Mutations in a minibinder directed at an archaeal GYD domain-containing protein

The target was a GYD domain-containing protein from Archaea, with the sequence: MLFVSQLRVMPGQLDEATRLFKRPRLPNNVMVHEFFALFGKPDAIVIFEAPDASTAADFVTQFSHVAETITSLALPIEELKWTSPA

The starting design, a 67-residue minibinder, had the sequence: MSRRNRRAMIYILEQLADSAAQVGQLEFARSTLDRLREVVEEGGPEFRDLLEMVEAAYERYRRAAAQ

Predicted starting complex, target first:
Amino acid sequence: MLFVSQLRVMPGQLDEATRLFKRPRLPNNVMVHEFFALFGKPDAIVIFEAPDASTAADFVTQFSHVAETITSLALPIEELKWTSPA
Amino acid sequence: MSRRNRRAMIYILEQLADSAAQVGQLEFARSTLDRLREVVEEGGPEFRDLLEMVEAAYERYRRAAAQ
């Protein structure tokens, strides 16, 4: 399953966040596809695969002491089925 | 699991459940909600006030599933 996490580095944590983003721990069955630093906000984006929500959350939790995180399940656009309210 | 890590896990699981429900991944959203509740309950009394958040997340899921 594919996930995207947006990372906004907390004040005063840039050095530690940079070190961690360059060498994150990978739980079993996690594969990082892309990890970008941005010249804007959020400060970084990671695109990764994990088998379930718990494994995805385990991976992202390591960033929680240095960054605010927003994590979403991602779908290839052709799989998209919106359940929009009227 | 440390209290800080548990709080981070809870926040991430809620985000995942809601985003999955919005895109119609209802089996994943439901299994994520069940895990979210387990993580809150395992935290004991200091996390008990988060059960209202868990119930609200289930309600959002039910509304998405009914569409």
């Amino acid at each position: 399953m594919l996930f995207v996490s947006q990372l906004r580095v907390m004040p005063g944590q840039l050095d530690e966040a940079t070190r961690l983003f360059k060498r994150p721990r990978l739980p079993n069955n996690v594969m990082v596809h892309e990890f970008f630093a941005l010249f804007g906000k959020p400060d970084a984006i990671v695109i990764f695969e994990a088998p379930d929500a718990s494994t995805a959350a385990d991976f992202v939790t390591q960033f929680s002491h240095v960054a605010e995180t927003i994590t979403s399940l991602a779908l290839p656009i052709e799989e998209l089925k919106w359940t929009s309210p009227a | 699991m440390s209290r800080r890590n548990r709080r981070a896990m809870i926040y991430i699981l809620e985000q995942l459940a809601d985003s999955a429900a919005q895109v119609g991944q209802l089996e994943f959203a439901r299994s994520t909600l069940d895990r979210l509740r387990e993580v809150v309950e395992e935290g004991g009394p200091e996390f008990r006030d988060l059960l209202e958040m868990v119930e609200a997340a289930y309600e959002r899921y039910r509304r998405a599933a009914a569409q």

All structures and mutational effects described here were computed, and none was measured experimentally.

In trial 1, mutating Gln15 to Glu in the binder's first helix left predicted binding about the same, and the starting design remained the baseline. Gln15 hydrogen-bonded to the backbone of target Thr69 and Thr71 and lay against Ile70 on the same strand. The similarly shaped Glu lost the Thr69 bond but kept the others and packed against Thr71, which may have compensated.

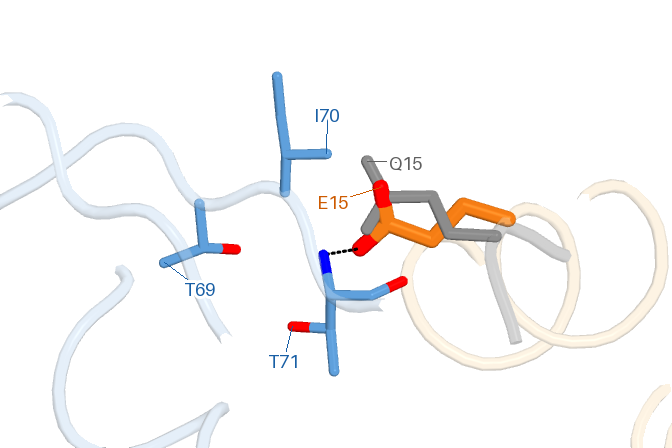
Binder Gln15 to Glu, with the old side chain in gray, the new one in orange, and target Thr69, Ile70 and Thr71 in blue. Dashes in these pictures mark polar contacts in a single prediction; the text follows the consensus of the predictions, so the two can differ.

Trial 2, Phe28 to Tyr in the second helix, gave a poorer predicted binder and was not kept. Phe28 rested on a nonpolar patch formed by target Met1, Phe3, Ala53 and Leu73. The mutant could not be placed reliably on the target, so its contacts were unknown, but a hydroxyl group may have been costly to bury there.

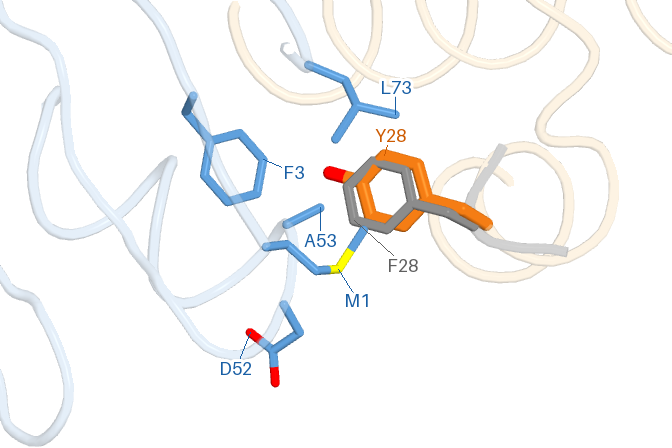
Binder Phe28 to Tyr beside target Met1, Phe3, Asp52, Ala53 and Leu73.

In trial 3, Leu13 to Gln in the first helix had a negative predicted effect and was discarded. Leu13 covered Ala53 and Ala57 on the target helix. No dependable bound structure emerged with Gln, whose polar amide was presumably a poor partner for alanine methyl groups.

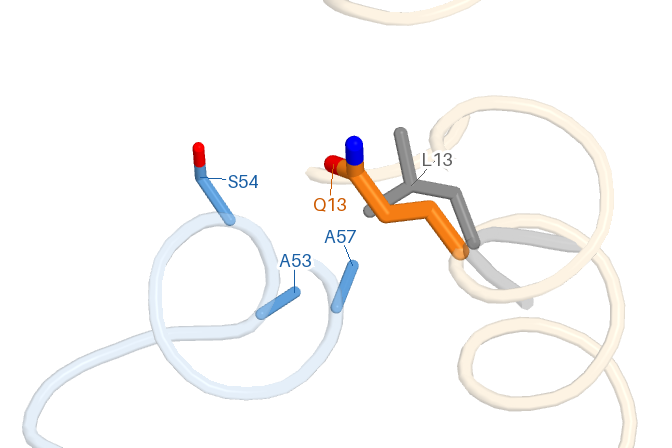
Binder Leu13 to Gln near target Ala53, Ser54 and Ala57.

Trial 4 changed Ile12 to Ala in the first helix, producing a poorer predicted binder than the baseline, which was retained. Ile12 spanned the target's helix and strand, touching Ala57, Val60, Thr61 and Thr71. The mutant's binding arrangement was uncertain, but Ala was probably too small to fill this space.

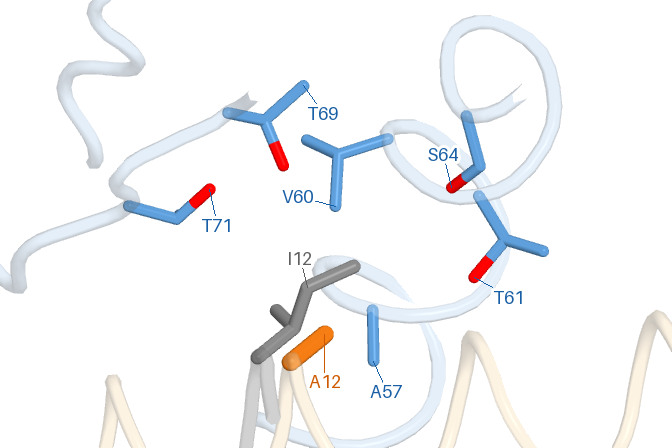
Binder Ile12 to Ala among target Ala57, Val60, Thr61 and Thr71.

The predicted effect of Tyr11 to His in trial 5 was neutral, and Tyr was retained. From the first helix, Tyr11 hydrogen-bonded to the backbone of target Thr69, whereas the shorter His made no persistent contact with the target. That bond therefore appeared to contribute little.

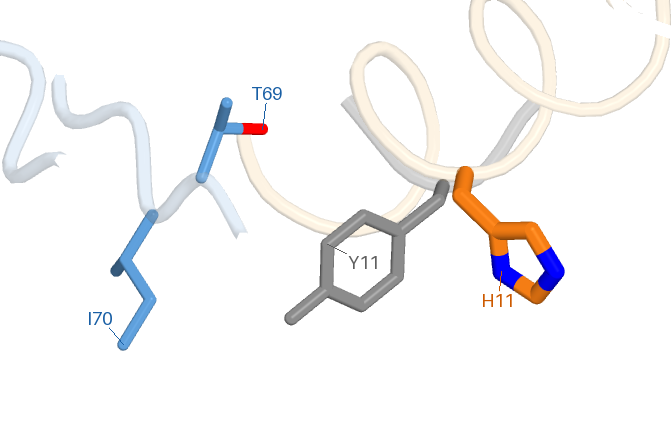
Binder Tyr11 to His near target Thr69 and Ile70.

Trial 6 replaced Ala20 with Val in the first helix; the predicted effect was negative, and the baseline stood. Ala20 only grazed target Leu73, and the mutant complex could not be modelled with confidence. The contacts did not explain the result, although the branched Val might have crowded its neighbors or weakened the helix.

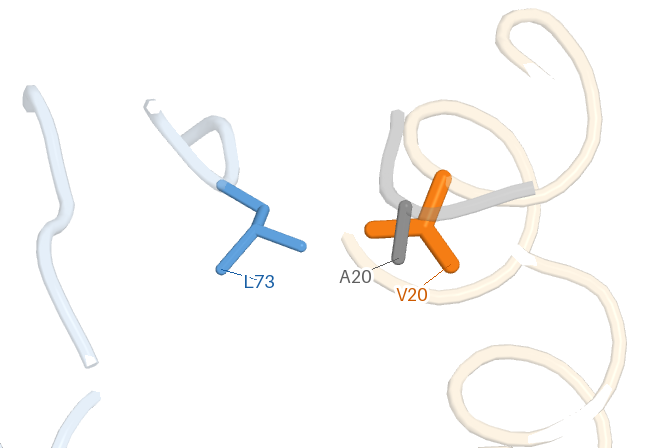
Binder Ala20 to Val beside target Leu73.

In trial 7, Leu16 to Ile in the first helix yielded a better predicted binder, which became the baseline. Leu16 lay against target Phe3, Ala53, Thr71 and Ser72, and Ile kept all of these except Ser72. As no new partner was gained, the benefit may have come from a closer match of shape to this largely nonpolar site.

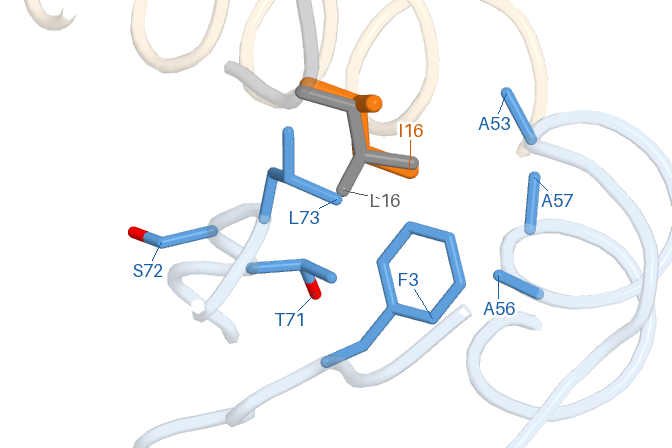
Binder Leu16 to Ile with nearby target residues, including Phe3, Ala53, Thr71 and Ser72.

Trial 8 introduced Ile12 to Arg into the new baseline, with a negative predicted effect, so Ile stayed. Arg still touched target Ala57 and Val60 and formed hydrogen bonds to Ser64 and Thr69, but gave up the packing against Thr61 and Thr71. Together with the Ala mutation, this suggested that the site needed compact hydrophobic bulk, for which added polar bonds were no substitute.

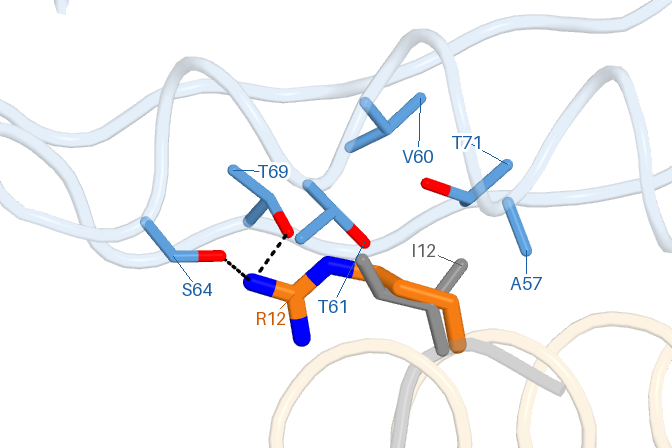
Binder Ile12 to Arg among target Ala57, Val60, Thr61, Ser64, Thr69 and Thr71.

In trial 9, Ser19 to Asn in the first helix made a poorer predicted binder and was dropped. Ser19 sat against target Ser72 and hydrogen-bonded to the backbone of Leu73. Asn bonded instead to target Ser72 and the Thr71 backbone. Elsewhere, binder Ile12 lost contact with target Thr71, while binder Met9 gained contact with target Ser54. The larger side chain may have nudged the helix out of its preferred position.

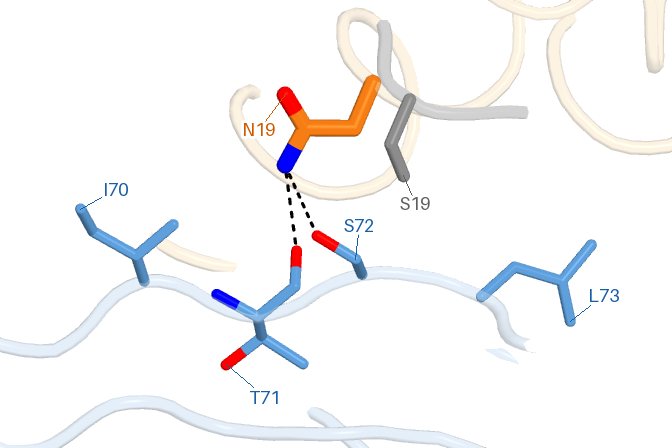
Binder Ser19 to Asn alongside target Ile70, Thr71, Ser72 and Leu73.

Trial 10, Met9 to Lys in the first helix, had a positive predicted effect and joined Ile16 in the baseline. Met9 had simply rested against target Ala57 and Asp58. Lys kept the Ala57 contact, packed against and hydrogen-bonded to target Ser54, and formed a salt bridge with Asp58. A long aliphatic chain ending in a positive charge seemed well suited to this boundary between nonpolar and acidic surface.

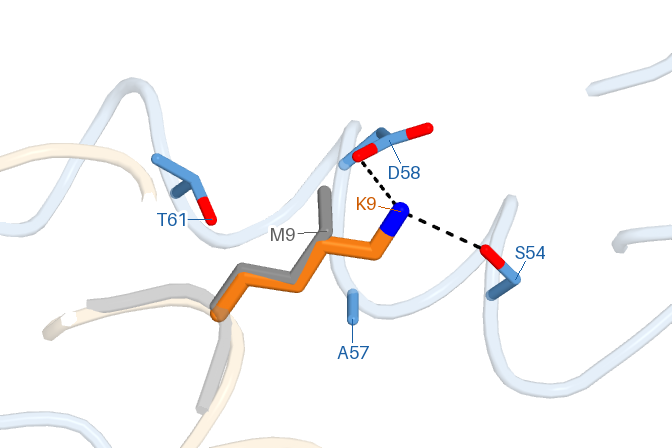
Binder Met9 to Lys near target Ser54, Ala57, Asp58 and Thr61.

In trial 11, Ile16 to Met gave a comparable predicted binder and was not adopted. Met preserved the contacts with target Phe3, Ala53 and Thr71 and also reached Ala57. Packing against target Thr71 was gained by binder Gln15 and lost by binder Ile12, while binder Ser19 parted from target Ser72 and Leu73. These gains and losses may have roughly cancelled.

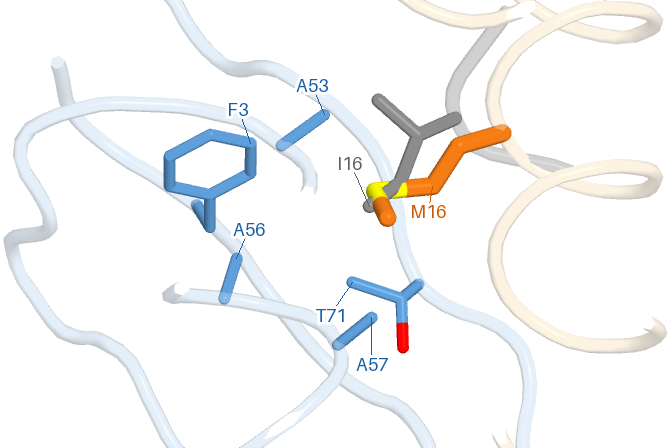
Binder Ile16 to Met among target Phe3, Ala53, Ala56, Ala57 and Thr71.

Trial 12 changed Arg35 to Gln in the second helix, with no appreciable predicted effect, and the baseline kept Arg. In that baseline Arg35 only brushed target Ser54, whereas Gln packed against it and hydrogen-bonded to its backbone. Any local gain was possibly offset as binder Gln15 lost contact with target Ile70, and binder Ser19 with target Ser72 and Leu73.

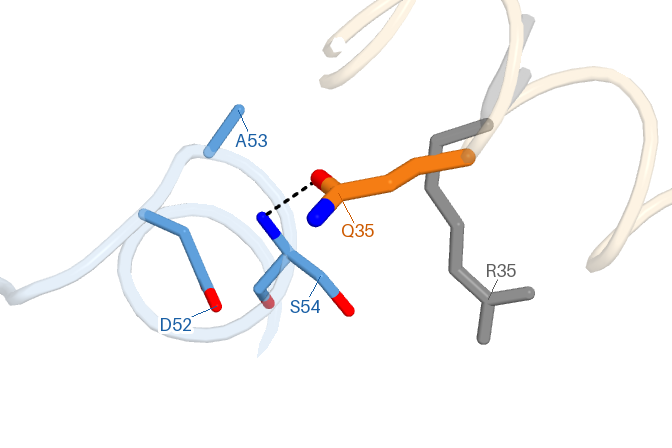
Binder Arg35 to Gln near target Asp52, Ala53 and Ser54.

In trial 13, Gln15 to Leu produced a much poorer predicted binder and was rejected. Leu still lay against target Ile70, but its side chain could not hydrogen-bond to the backbone of Thr69 or Thr71. Binder Ile12 also lost target Thr71, and binder Ser19 lost target Ser72 and Leu73. Since Glu had kept the Thr71 bond and was tolerated, a polar link from position 15 probably helped anchor the helix along the target strand.

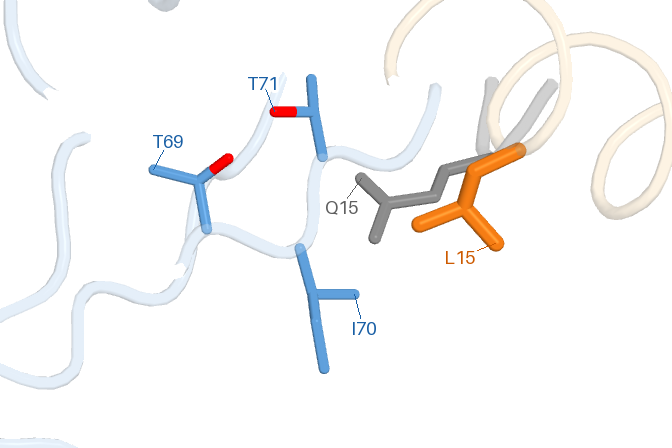
Binder Gln15 to Leu alongside target Thr69, Ile70 and Thr71.

For Ser19 to His in trial 14, the predicted effect was negative, leaving the baseline unchanged. Like Asn, His exchanged the bond to the target's Leu73 backbone for bonds to Ser72 and the Thr71 backbone. Binder Ile12 again lost target Thr71, and binder Ala20 lost target Leu73. The similar behavior of both larger residues suggested that the small size of Ser mattered here.

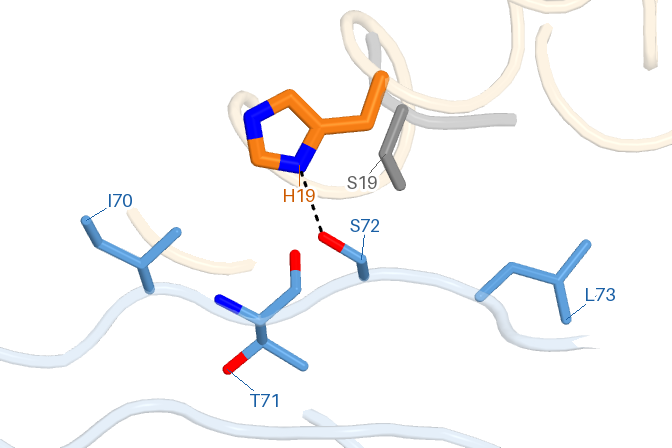
Binder Ser19 to His alongside target Ile70, Thr71, Ser72 and Leu73.

Trial 15, Lys9 to Glu, resulted in a poorer predicted binder, and Lys was kept. The salt bridge to target Asp58 and the hydrogen bond to Ser54 disappeared, leaving only glancing contact with Ala57 and Thr61. New contacts of binder Val23 with target Leu75 and binder Phe28 with target Asp52 evidently did not compensate. The advantage of Lys over both Met and Glu was consistent with a preference for positive charge near target Asp58.

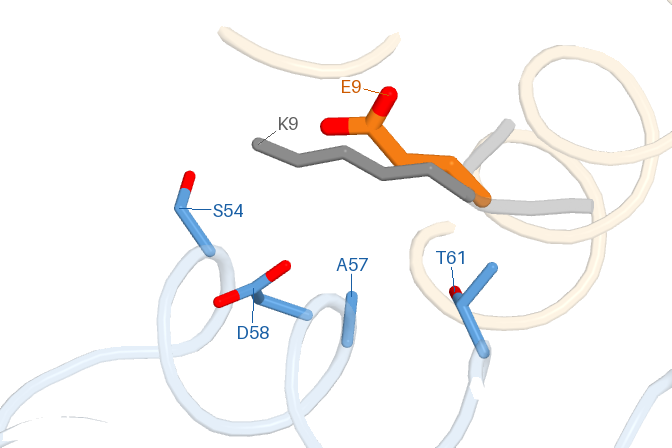
Binder Lys9 to Glu near target Ser54, Ala57, Asp58 and Thr61.

In trial 16, Ala21 to Ile in the first helix had a positive predicted effect and was carried forward. Ala21 had no lasting contact with the target, and Ile made only marginal contact with target Thr83. Nearby, binder Val23 gained packing against target Leu75, while binder Ala20 lost target Leu73. The direct contact was too slight to explain the result, which may have reflected a small adjustment at this end of the helix.

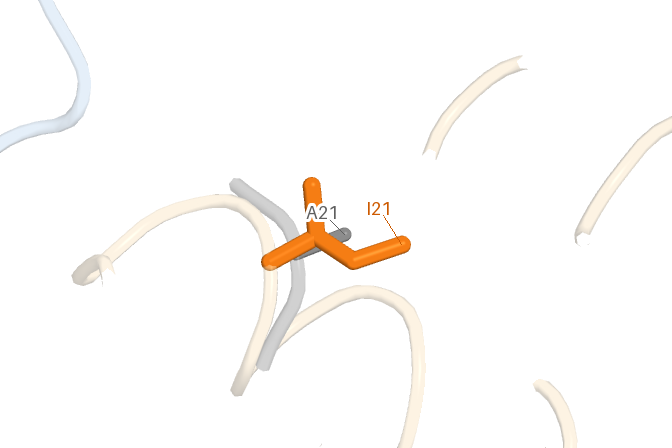
Binder Ala21 to Ile, with no target residue near enough to be drawn.

The best design overall combined Met9 to Lys, Leu16 to Ile and Ala21 to Ile. It was a far better predicted binder than the starting design, and its interface was modelled with confidence. Its sequence was: MSRRNRRAKIYILEQIADSAIQVGQLEFARSTLDRLREVVEEGGPEFRDLLEMVEAAYERYRRAAAQ

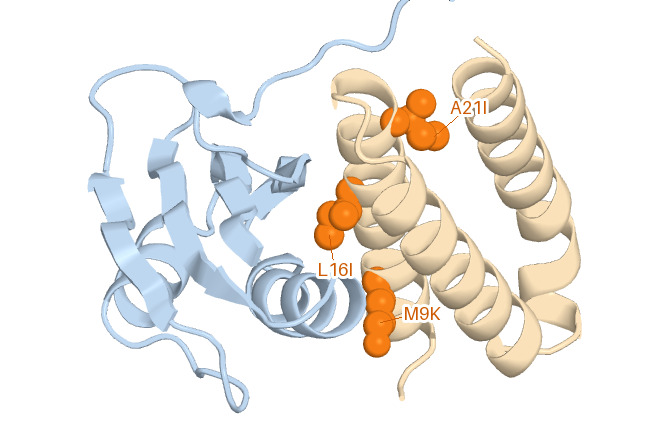
The final complex, with the target in pale blue, the binder in pale orange, and the mutated binder side chains Lys9, Ile16 and Ile21 as orange spheres.

Taken together, the predictions favored a hydrophobic center made of binder Ile12, Leu13, Ile16 and Phe28, covering Ala53, Ala57 and Val60 on the target's helix and Met1, Phe3, Thr71 and Leu73 on its strands. At position 16, Ile was preferred to Leu, and Met did about as well as Ile. Around this center they favored specific polar side chains on the binder: Gln or Glu at 15 to bond to the target's Thr71 backbone, a small Ser at 19 to reach its Leu73 backbone, and a positively charged Lys at 9 to pair with its Asp58 and Ser54. Ile was preferred to Ala at 21, possibly for indirect reasons; in the final model, neighboring binder Val23 lay against target Leu75 and Leu80, and binder Gln22 shared a backbone hydrogen bond with target Thr83. Binder positions 11 and 35 tolerated the mutations tried. The predictions disfavored shrinking Ile12, adding polarity or charge at 12, 13 or 28, enlarging Ser19 or Ala20, placing a negative charge at 9 and, most strongly, replacing the hydrogen-bonding side chain at 15 with a nonpolar one.